# Side-chain replacements in a minibinder against a DUF1905 protein

The starting design was a helical minibinder of 92 residues, set against a DUF1905 domain-containing protein from Actinomycetes. All structures and binding effects described here were computed, not measured.

Target sequence: MDVDFEARLRLWDARKHDSWTFVDLPTDLADEIADAAEGVSRGFGSVRVEATIGTTTWRTSIFPGAETYVLPIKAAVRRRESVEAGDVARVRLRLVDVDGPA

Starting binder: QRRRRRRLRRRRRRVARILRRILRRKLRKKYAKRGSSRALEREIVRLFRSMKSMLMYFFMQYMSKAGFSPGAAEAEEELEEEVEDAVDDMLD

In silico complex, binder last:
């Protein structure tokens, strides 16, 4: 399953200089992802993904939030792609392990 | 409501202790190659501060949906495994 969207990068806690940065997935994808990931979720209901911003692809997870999934974006990716909180980025996600483990 | 808040605070403190323990274990392996214990301690503190509030939010969402029940030894091992999985995914 592949999804492609634009989202604004946000600081988890704007009062902290070393706060994590993240995006929310579009809310209309939340049920579809939950259905696709049934039975293969990880810690705290997270779903393994291969994420792409610009030219950088990395393995990570999205986590269930109050309304939709949350994707934390690590500093190494932000430095490589020169993005920061406040920017809008185009994000591609490929859900891994959703068609059954190999 | 006051008793529920106390139980919630205890659970949150336990998650924080687990987070710190896991970070120390994983980073000790990384910094063993570099041979610097001062750099290790600084990085543990930095990652703990940066990850704690986000991890706690994910934990609270998970508990509200799952109806988490503390107390059993197996439940404590399950919590540690959940935290370790989440930390692995965030650090990858």
């Amino acid at each position: 399953m592949d999804v492609d969207f634009e989202a604004r990068l946000r600081l988890w806690d704007a009062r902290k200089h070393d706060s994590w940065t993240f995006v929310d997935l579009p809310t209309d994808l939340a049920d579809e992802i939950a259905d696709a990931a049934e039975g293969v979720s990880r810690g705290f209901g997270s779903v393994r993904v291969e994420a792409t911003i610009g030219t950088t692809t990395w393995r990570t997870s999205i986590f269930p939030g109050a309304e939709t999934y949350v994707l934390p974006i690590k500093a190494a990716v932000r430095r490589r792609e020169s993005v920061e909180a406040g920017d809008v980025a185009r994000v591609r996600l490929r859900l891994v392990d959703v068609d059954g483990p190999a | 409501q006051r008793r529920r808040r106390r139980r919630l605070r205890r659970r949150r403190r336990r998650v924080a202790r687990i987070l710190r323990r896991i970070l120390r274990r994983k980073l000790r392996k990384k910094y063993a190659k570099r041979g610097s214990s001062r750099a290790l301690e600084r990085e543990i503190v930095r990652l703990f501060r940066s990850m704690k509030s986000m991890l706690m939010y994910f934990f609270m969402q998970y508990m509200s949906k799952a109806g988490f029940s503390p107390g059993a030894a197996e439940a404590e091992e399950e919590l540690e495994e959940e935290v370790e999985d989440a930390v692995d995914d965030m650090l990858d």

The binder rested on the target through its second and third helices. From helix 2, Met54 lay against target Trp12, Trp20, Phe22 and Pro72, and Phe58 against target Phe44, Phe63, Val70 and Pro72. Residues from both helices surrounded the target's loop residue Phe44. Near the binder's C-terminus, Met90 touched target Trp20 and Phe63, while Asp89 formed salt bridges with target Arg42 and Arg48.

This design was the first baseline, meaning the best design so far, from which each variant was made.

## Step 1: Met54Leu and Tyr62Phe

The Met54Leu, Tyr62Phe variant was scored, and the predicted effect was detrimental. Leu54 kept target Trp12 and Trp20 but no longer reached Phe22 or Pro72. Phe62, lacking tyrosine's hydroxyl, stayed on target Phe44 and added Gly45. Leucine's shorter reach may have cost packing in this setting, but the two effects could not be separated. Neither replacement was kept.

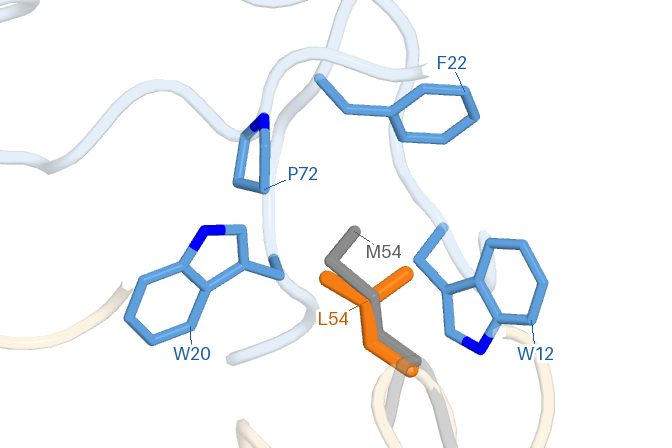
Met54Leu beside target Trp12, Trp20, Phe22 and Pro72, with the old side chain gray, the new one orange and target residues blue. In every panel, a dashed line is a polar contact in that particular model; some don't hold up in repeat predictions, and the text doesn't count them.

## Step 2: Ser53Phe, Phe58Met, Tyr62His and Glu82Ala

The variant with Ser53Phe, Phe58Met, Tyr62His and Glu82Ala was compared with the baseline, and its predicted binding was far worse. It could not be placed reliably on the target. Ser53 had hydrogen-bonded to target Trp12 and Glu82 to the backbone of target Phe44, while Phe58 and Tyr62 had packed against Phe44. Polar and aromatic contacts were disturbed together, so no single cause stood out.

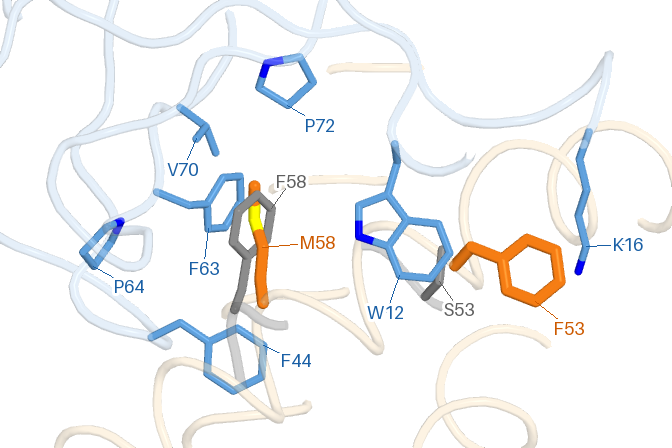
Phe58Met and Ser53Phe with target Trp12, Phe44, Phe63 and Val70.

## Step 3: Phe58Met and Met90Lys

With Phe58Met and Met90Lys in place, the binder was expected to bind far less well, and its position became uncertain. Both original residues had touched target Phe63. Losing a ring and bringing a charge to this nonpolar surface could each have been costly.

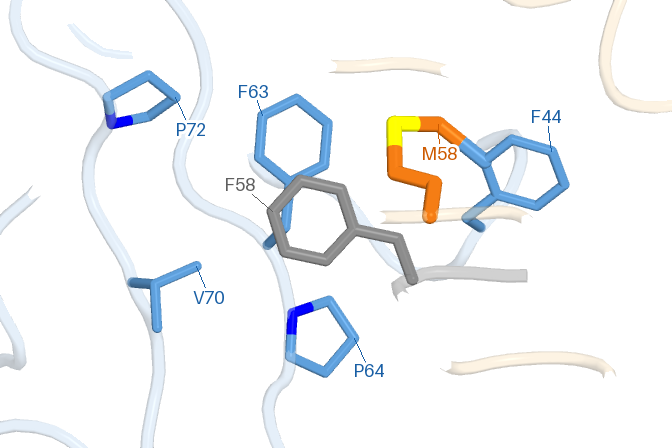
Phe58Met with target Phe44, Phe63, Val70 and Pro72.

## Step 4: Phe58Leu

Scoring Phe58Leu gave a strongly detrimental prediction. This replacement alone left the binder without a dependable pose. Leucine is hydrophobic too, so the space among target Phe44, Phe63, Val70 and Pro72 apparently needed the size and flat face of a ring.

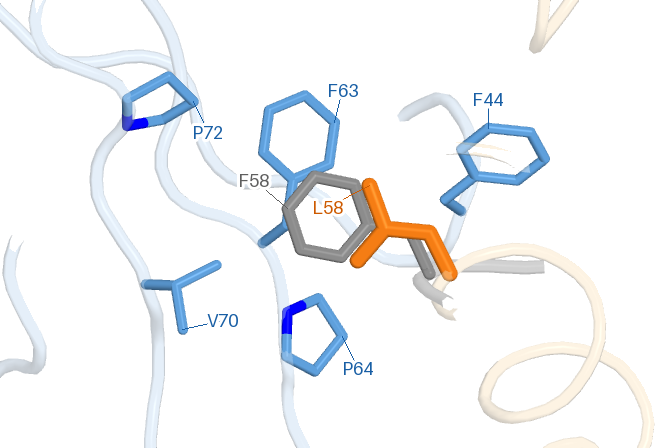
Phe58Leu with target Phe44, Phe63, Val70 and Pro72.

## Step 5: Arg49Val, Phe58Leu, Tyr62Glu and Ala86Arg

Against the baseline, predicted binding with Arg49Val, Phe58Leu, Tyr62Glu and Ala86Arg was judged far worse. No reliable complex emerged. Arg49 had only grazed the target, whereas positions 62 and 86 now brought charges to sites that had packed against target Phe44. Phe58Leu had done such damage alone that little could be inferred about the others.

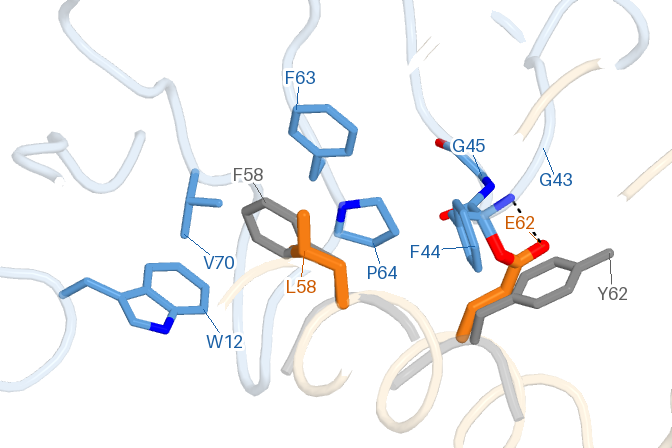
Phe58Leu and Tyr62Glu with target Phe44, Gly45, Phe63 and Val70.

## Step 6: Met51Ser and Met54Phe

Carrying Met51Ser and Met54Phe, the binder was predicted to bind much more weakly, and its placement was unresolved. Both methionines had rested on target Trp20. Serine offers little nonpolar surface, and a rigid phenylalanine may not have fitted where methionine could bend between the target's rings.

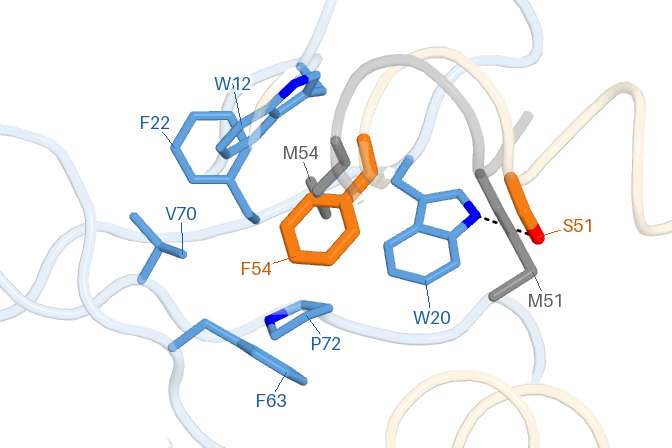
Met54Phe and Met51Ser with target Trp12, Trp20, Phe22 and Pro72.

## Step 7: Phe58Arg, Glu82Met, Ala86Asp and Met90Leu

The combination of Phe58Arg, Glu82Met, Ala86Asp and Met90Leu was scored as highly detrimental to predicted binding. It yielded no trustworthy pose. Positions 58 and 86 had both packed against target Phe44 and Phe63, where charges would probably be poorly tolerated, and Met82 could not reproduce glutamate's hydrogen bond. The individual effects remained unknown.

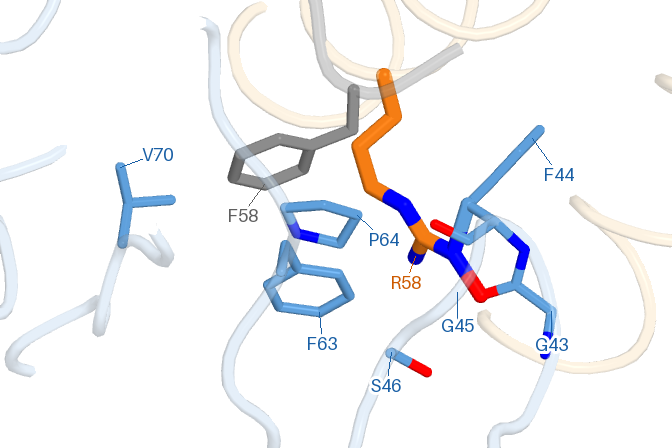
Phe58Arg with target Phe44, Phe63, Pro64 and Val70.

## Step 8: Tyr57Val and Phe58Met

The Tyr57Val, Phe58Met variant was set against the baseline, and its computed binding was far poorer. Its arrangement on the target was uncertain. Tyr57 had packed against target Trp12 and Gly65 and hydrogen-bonded to the Ala66 backbone. Removing two neighboring rings probably stripped too much contact surface from helix 2. The starting design remained the baseline.

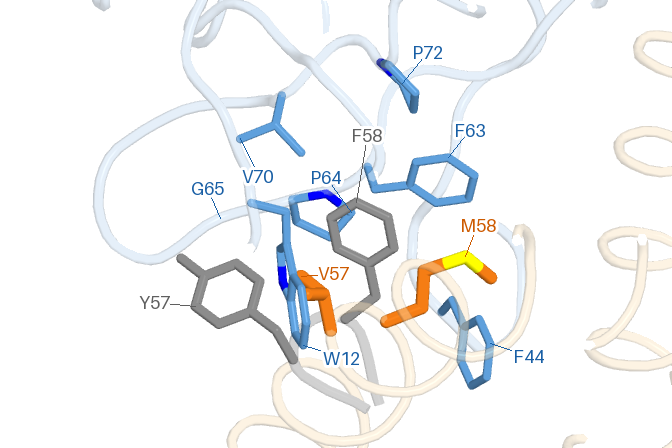
Phe58Met and Tyr57Val with target Trp12, Phe44, Phe63 and Gly65.

## Step 9: Met90Leu

With Met90Leu alone, the binder was expected to bind better. Leu90 retained target Trp20 and Phe63 and added Pro72, suggesting that its branched shape suited this patch. Binder Asp85 also gained a salt bridge to target Arg42 and a hydrogen bond to the Gly43 backbone, although Ser50, Ser53 and Leu55 on helix 2 lost some contact. This variant became the baseline.

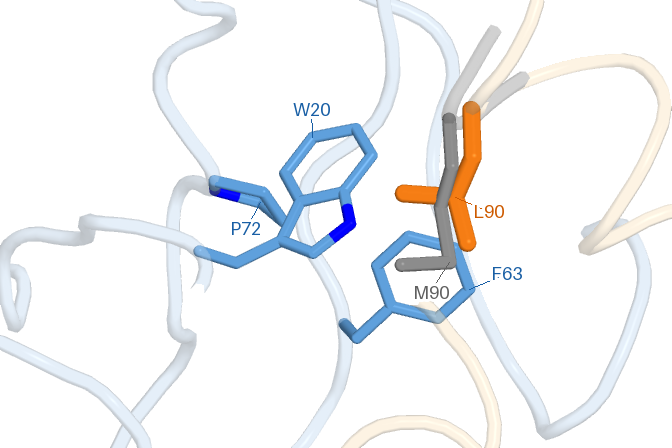
Met90Leu with target Trp20, Phe63 and Pro72.

## Step 10: Phe58Trp and Leu79Ile

Scoring Phe58Trp with Leu79Ile returned a detrimental prediction. Trp58 touched the same target residues as Phe58 now did: Trp12, Phe44, Phe63 and Val70. Ile79 lost leucine's contact with target Phe44. An aromatic residue at 58 was thus compatible with a defined pose, but either its extra bulk or the loss at 79 could explain the decline. The pair was dropped.

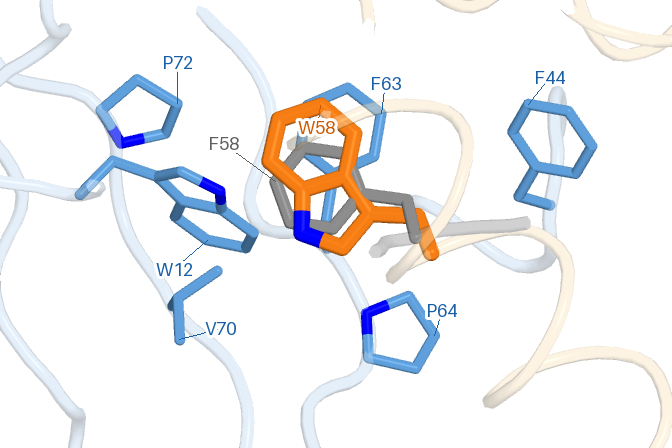
Phe58Trp with target Trp12, Phe44, Phe63 and Val70.

## Step 11: Asp85Asn

Asp85Asn was compared with the baseline, and its predicted binding was worse. Asn85 still touched target Arg42 but lost the salt bridge and the hydrogen bond to the Gly43 backbone. The binder's Leu90 also lost target Phe63, and its Asp92 lost target Arg48. Since asparagine is nearly the same size, the negative charge was probably what mattered. Asp85 stayed.

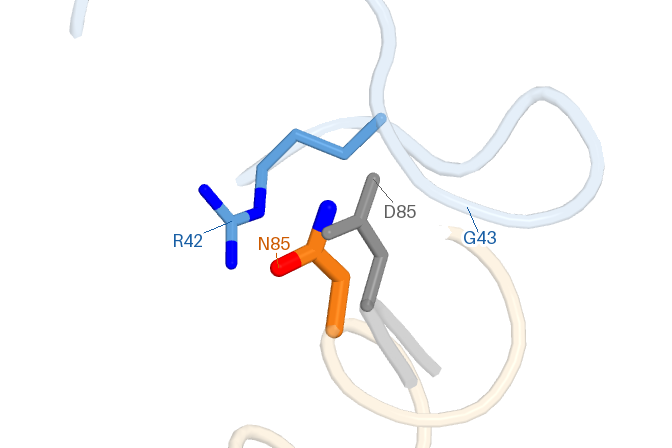
Asp85Asn with target Arg42 and Gly43.

## Step 12: Arg49Phe, Ser53Asn, Leu55Phe and Glu82Tyr

With Arg49Phe, Ser53Asn, Leu55Phe and Glu82Tyr, the binder was predicted to bind far less well and had no well-defined position. The first three sites had made only glancing contact. Glu82 had lain against target Gly43 and Phe44 and hydrogen-bonded to the backbone there, making tyrosine a plausible but unproven cause.

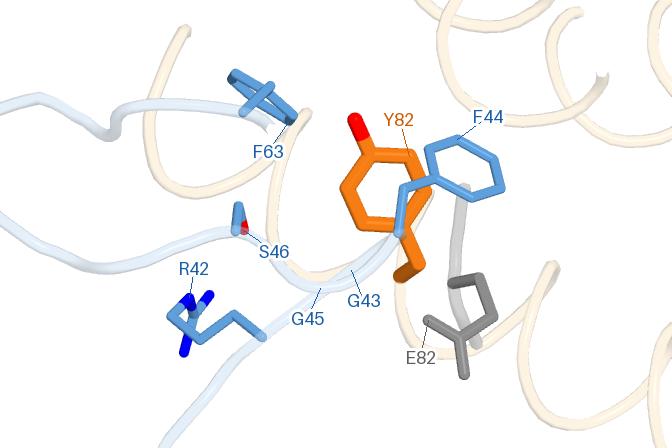
Glu82Tyr, laid onto the earlier design's pose, with target Arg42, Gly43, Phe44 and Gly45.

## Step 13: Ser50Tyr, Ser53Asn, Phe58Lys and Leu90Lys

The Ser50Tyr, Ser53Asn, Phe58Lys and Leu90Lys variant was scored, and the prediction was severely detrimental. No convincing complex formed in the model. The serines had been marginal contacts, but both lysines replaced hydrophobic residues on target Phe63, where burying a charge would probably be expensive. The Met90Leu design remained the baseline.

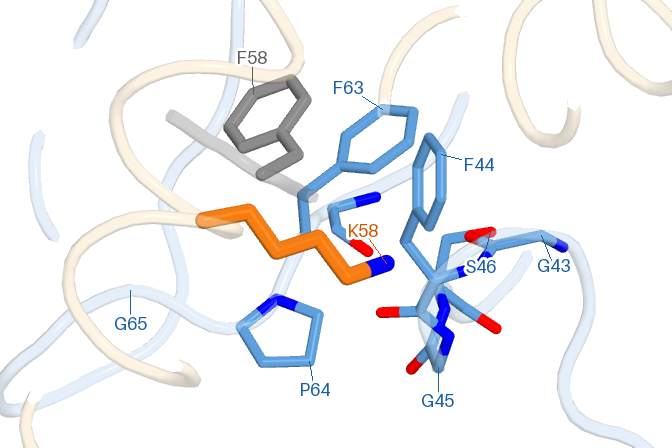
Phe58Lys, laid onto the earlier design's pose, with target Phe44, Gly45, Phe63 and Pro64.

## Step 14: Gln61Asn, Tyr62Phe, Glu74Pro and Asp89Ala

Relative to the baseline, predicted binding with Gln61Asn, Tyr62Phe, Glu74Pro and Asp89Ala was judged better. The binder shifted on the target. The shorter Asn61 hydrogen-bonded to the backbone of target Pro64 and Gly65 instead of Ala66. Phe62 extended its packing from target Phe44 to Gly43, Gly45 and Pro64. Binder position 74, in a loop, made no lasting contact before or after.

Ala89 gave up aspartate's salt bridges to target Arg42 and Arg48 and settled against Phe63, while binder Glu81 took up a salt bridge to Arg48. Binder Phe58 exchanged target Phe44 for Pro64. The new seating may have outweighed the losses, though no one replacement could be credited. All four were carried forward.

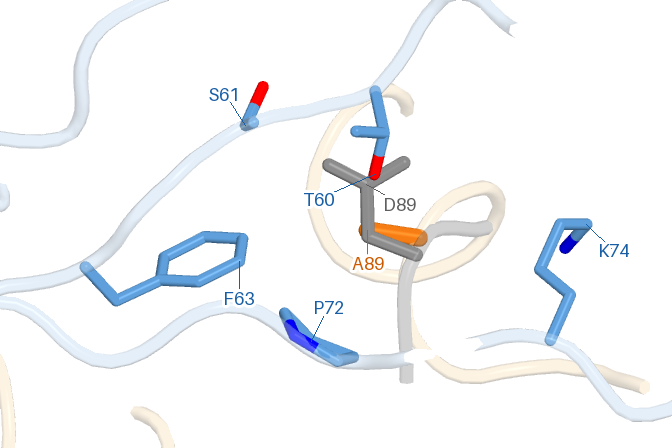
Asp89Ala, with the old binder laid onto the new pose, beside target Thr60, Ser61 and Phe63.

## Step 15: Ser50Ala and Met54Leu

With Ser50Ala and Met54Leu, the binder was expected to bind more tightly. Ala50 kept serine's contact with target Trp20 using a small nonpolar side chain. Leu54 retained target Trp12 and Trp20 and added Phe22, which binder Phe58 now also reached. In step 1, Leu54 had lost Phe22, so its fit apparently depended on the pose and its neighbors. Both replacements entered the baseline, their separate contributions unknown.

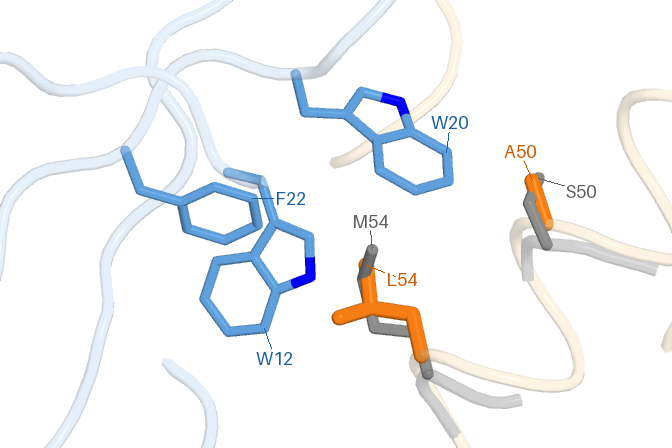
Met54Leu and Ser50Ala with target Trp12, Trp20 and Phe22.

## Step 16: Ala50Leu and Ala89Gln

Scoring Ala50Leu with Ala89Gln gave a strongly detrimental prediction. Leu50 touched only target Trp20, as alanine had. Gln89 kept target Phe63 and added hydrogen bonds to Thr60 and the Ser61 backbone, but binder Glu82 lost its hold on target Ser46. The larger side chains may have disturbed the seating, although the contacts did not explain so large a drop. Both alanines stayed.

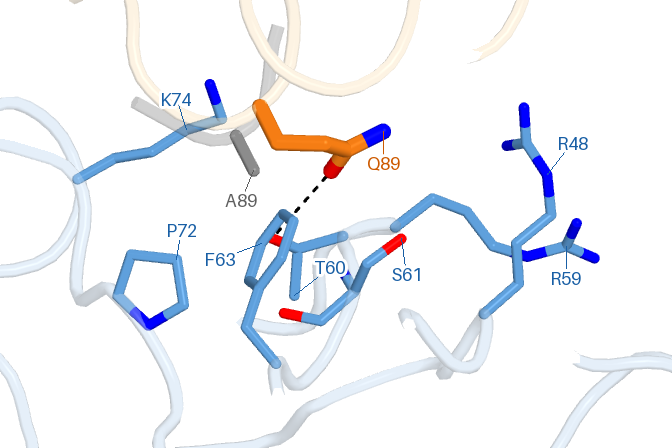
Ala89Gln with target Arg48, Thr60, Ser61 and Phe63.

## Step 17: Phe59Tyr, Phe62Tyr, Pro74Ser and Ala89Lys

The variant with Phe59Tyr, Phe62Tyr, Pro74Ser and Ala89Lys was compared with the baseline, and its computed binding was far worse. Tyr59 kept target Phe44, but Tyr62 lost Gly43, Gly45 and Pro64, and Ser74 made no lasting contact. Lys89 left target Phe63 for Ser61 and Arg48, where like charges probably repelled. Binder Phe58 also lost target Trp12 and Phe22. The cause could not be isolated, and all four were discarded.

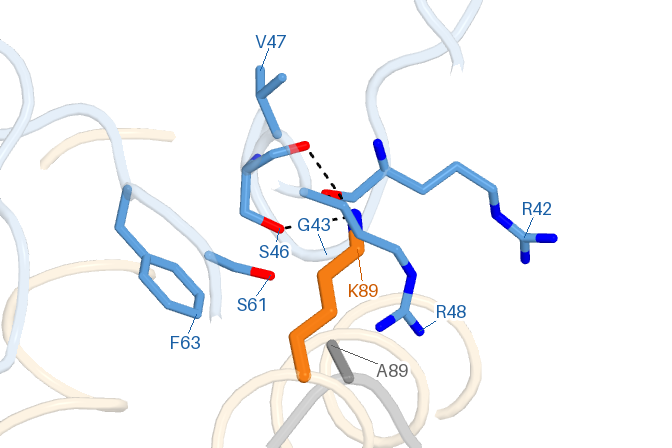
Ala89Lys, with the old binder laid onto the new pose, beside target Arg42, Arg48, Ser61 and Phe63.

## Step 18: Glu81Lys

With Glu81Lys in place, the binder was predicted to bind much more weakly. The charge reversal removed the salt bridge to target Arg48, and Lys81 found no stable partner. Helix 2 changed too: Phe58 traded target Trp12 and Phe22 for Phe44, and Arg46 lost its salt bridge to target Asp18. Glu81 therefore seemed to help hold the whole pose, and it was retained.

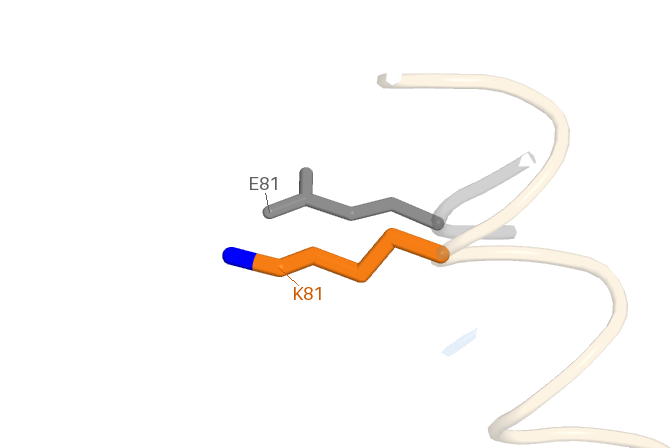
Glu81Lys, with the old binder laid onto the new pose and no target residue close enough to be drawn.

## Step 19: Leu55Met

Leu55Met was scored, and its predicted effect was inconsequential. Leu55 had packed against target Phe44, whereas methionine only brushed it, suggesting a peripheral contact with some tolerance. The baseline was unchanged.

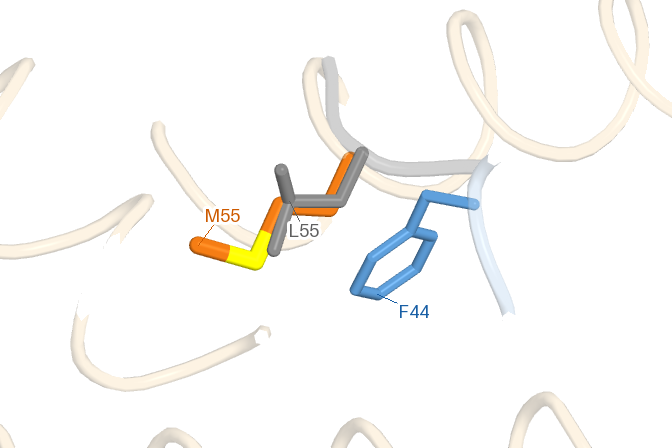
Leu55Met with target Phe44.

## The final design

The best design came from step 15 and carried Ser50Ala, Met54Leu, Gln61Asn, Tyr62Phe, Glu74Pro, Asp89Ala and Met90Leu. Its predicted binding was far better than that of the starting design, and its interface was modelled with confidence.

Final binder: QRRRRRRLRRRRRRVARILRRILRRKLRKKYAKRGSSRALEREIVRLFRAMKSLLMYFFMNFMSKAGFSPGAAPAEEELEEEVEDAVDALLD

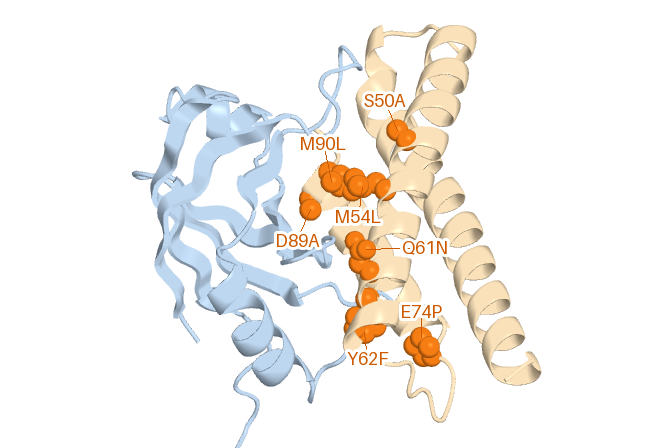
The whole final complex, with the target pale blue, the binder pale orange and side chains that differ from the start as orange spheres.

## What this target wants from a binder

The predictions favored a hydrophobic core built around binder Phe58, which finally touched target Trp12, Phe22, Phe63, Pro64 and Val70. Every variant lacking an aromatic ring there lost its pose, although only leucine was tested alone. Leucine at binder position 90 suited target Trp20 and Pro72, and in the shifted pose leucine at 54 fitted against target Trp12, Trp20 and Phe22. Small alanines at 50 and 89 completed this surface, though both arrived with other replacements.

Around target Phe44, the favored design placed Phe59, Phe62, Leu79, Val83 and Ala86, with leucine or methionine tolerated at 55. It met exposed target backbone with polar side chains: Asn61 at Pro64 and Gly65, and Glu82 along the loop from Gly43 to Ser46. Single replacements supported negative charges at binder positions 81 and 85, facing target Arg48 and Arg42.

The predictions argued against removing the ring at 58 and against neutralizing 85 or reversing the charge at 81. Less directly, they disfavored charges on the hydrophobic face and larger side chains at 50 and 89 in the final pose, even when these added hydrogen bonds.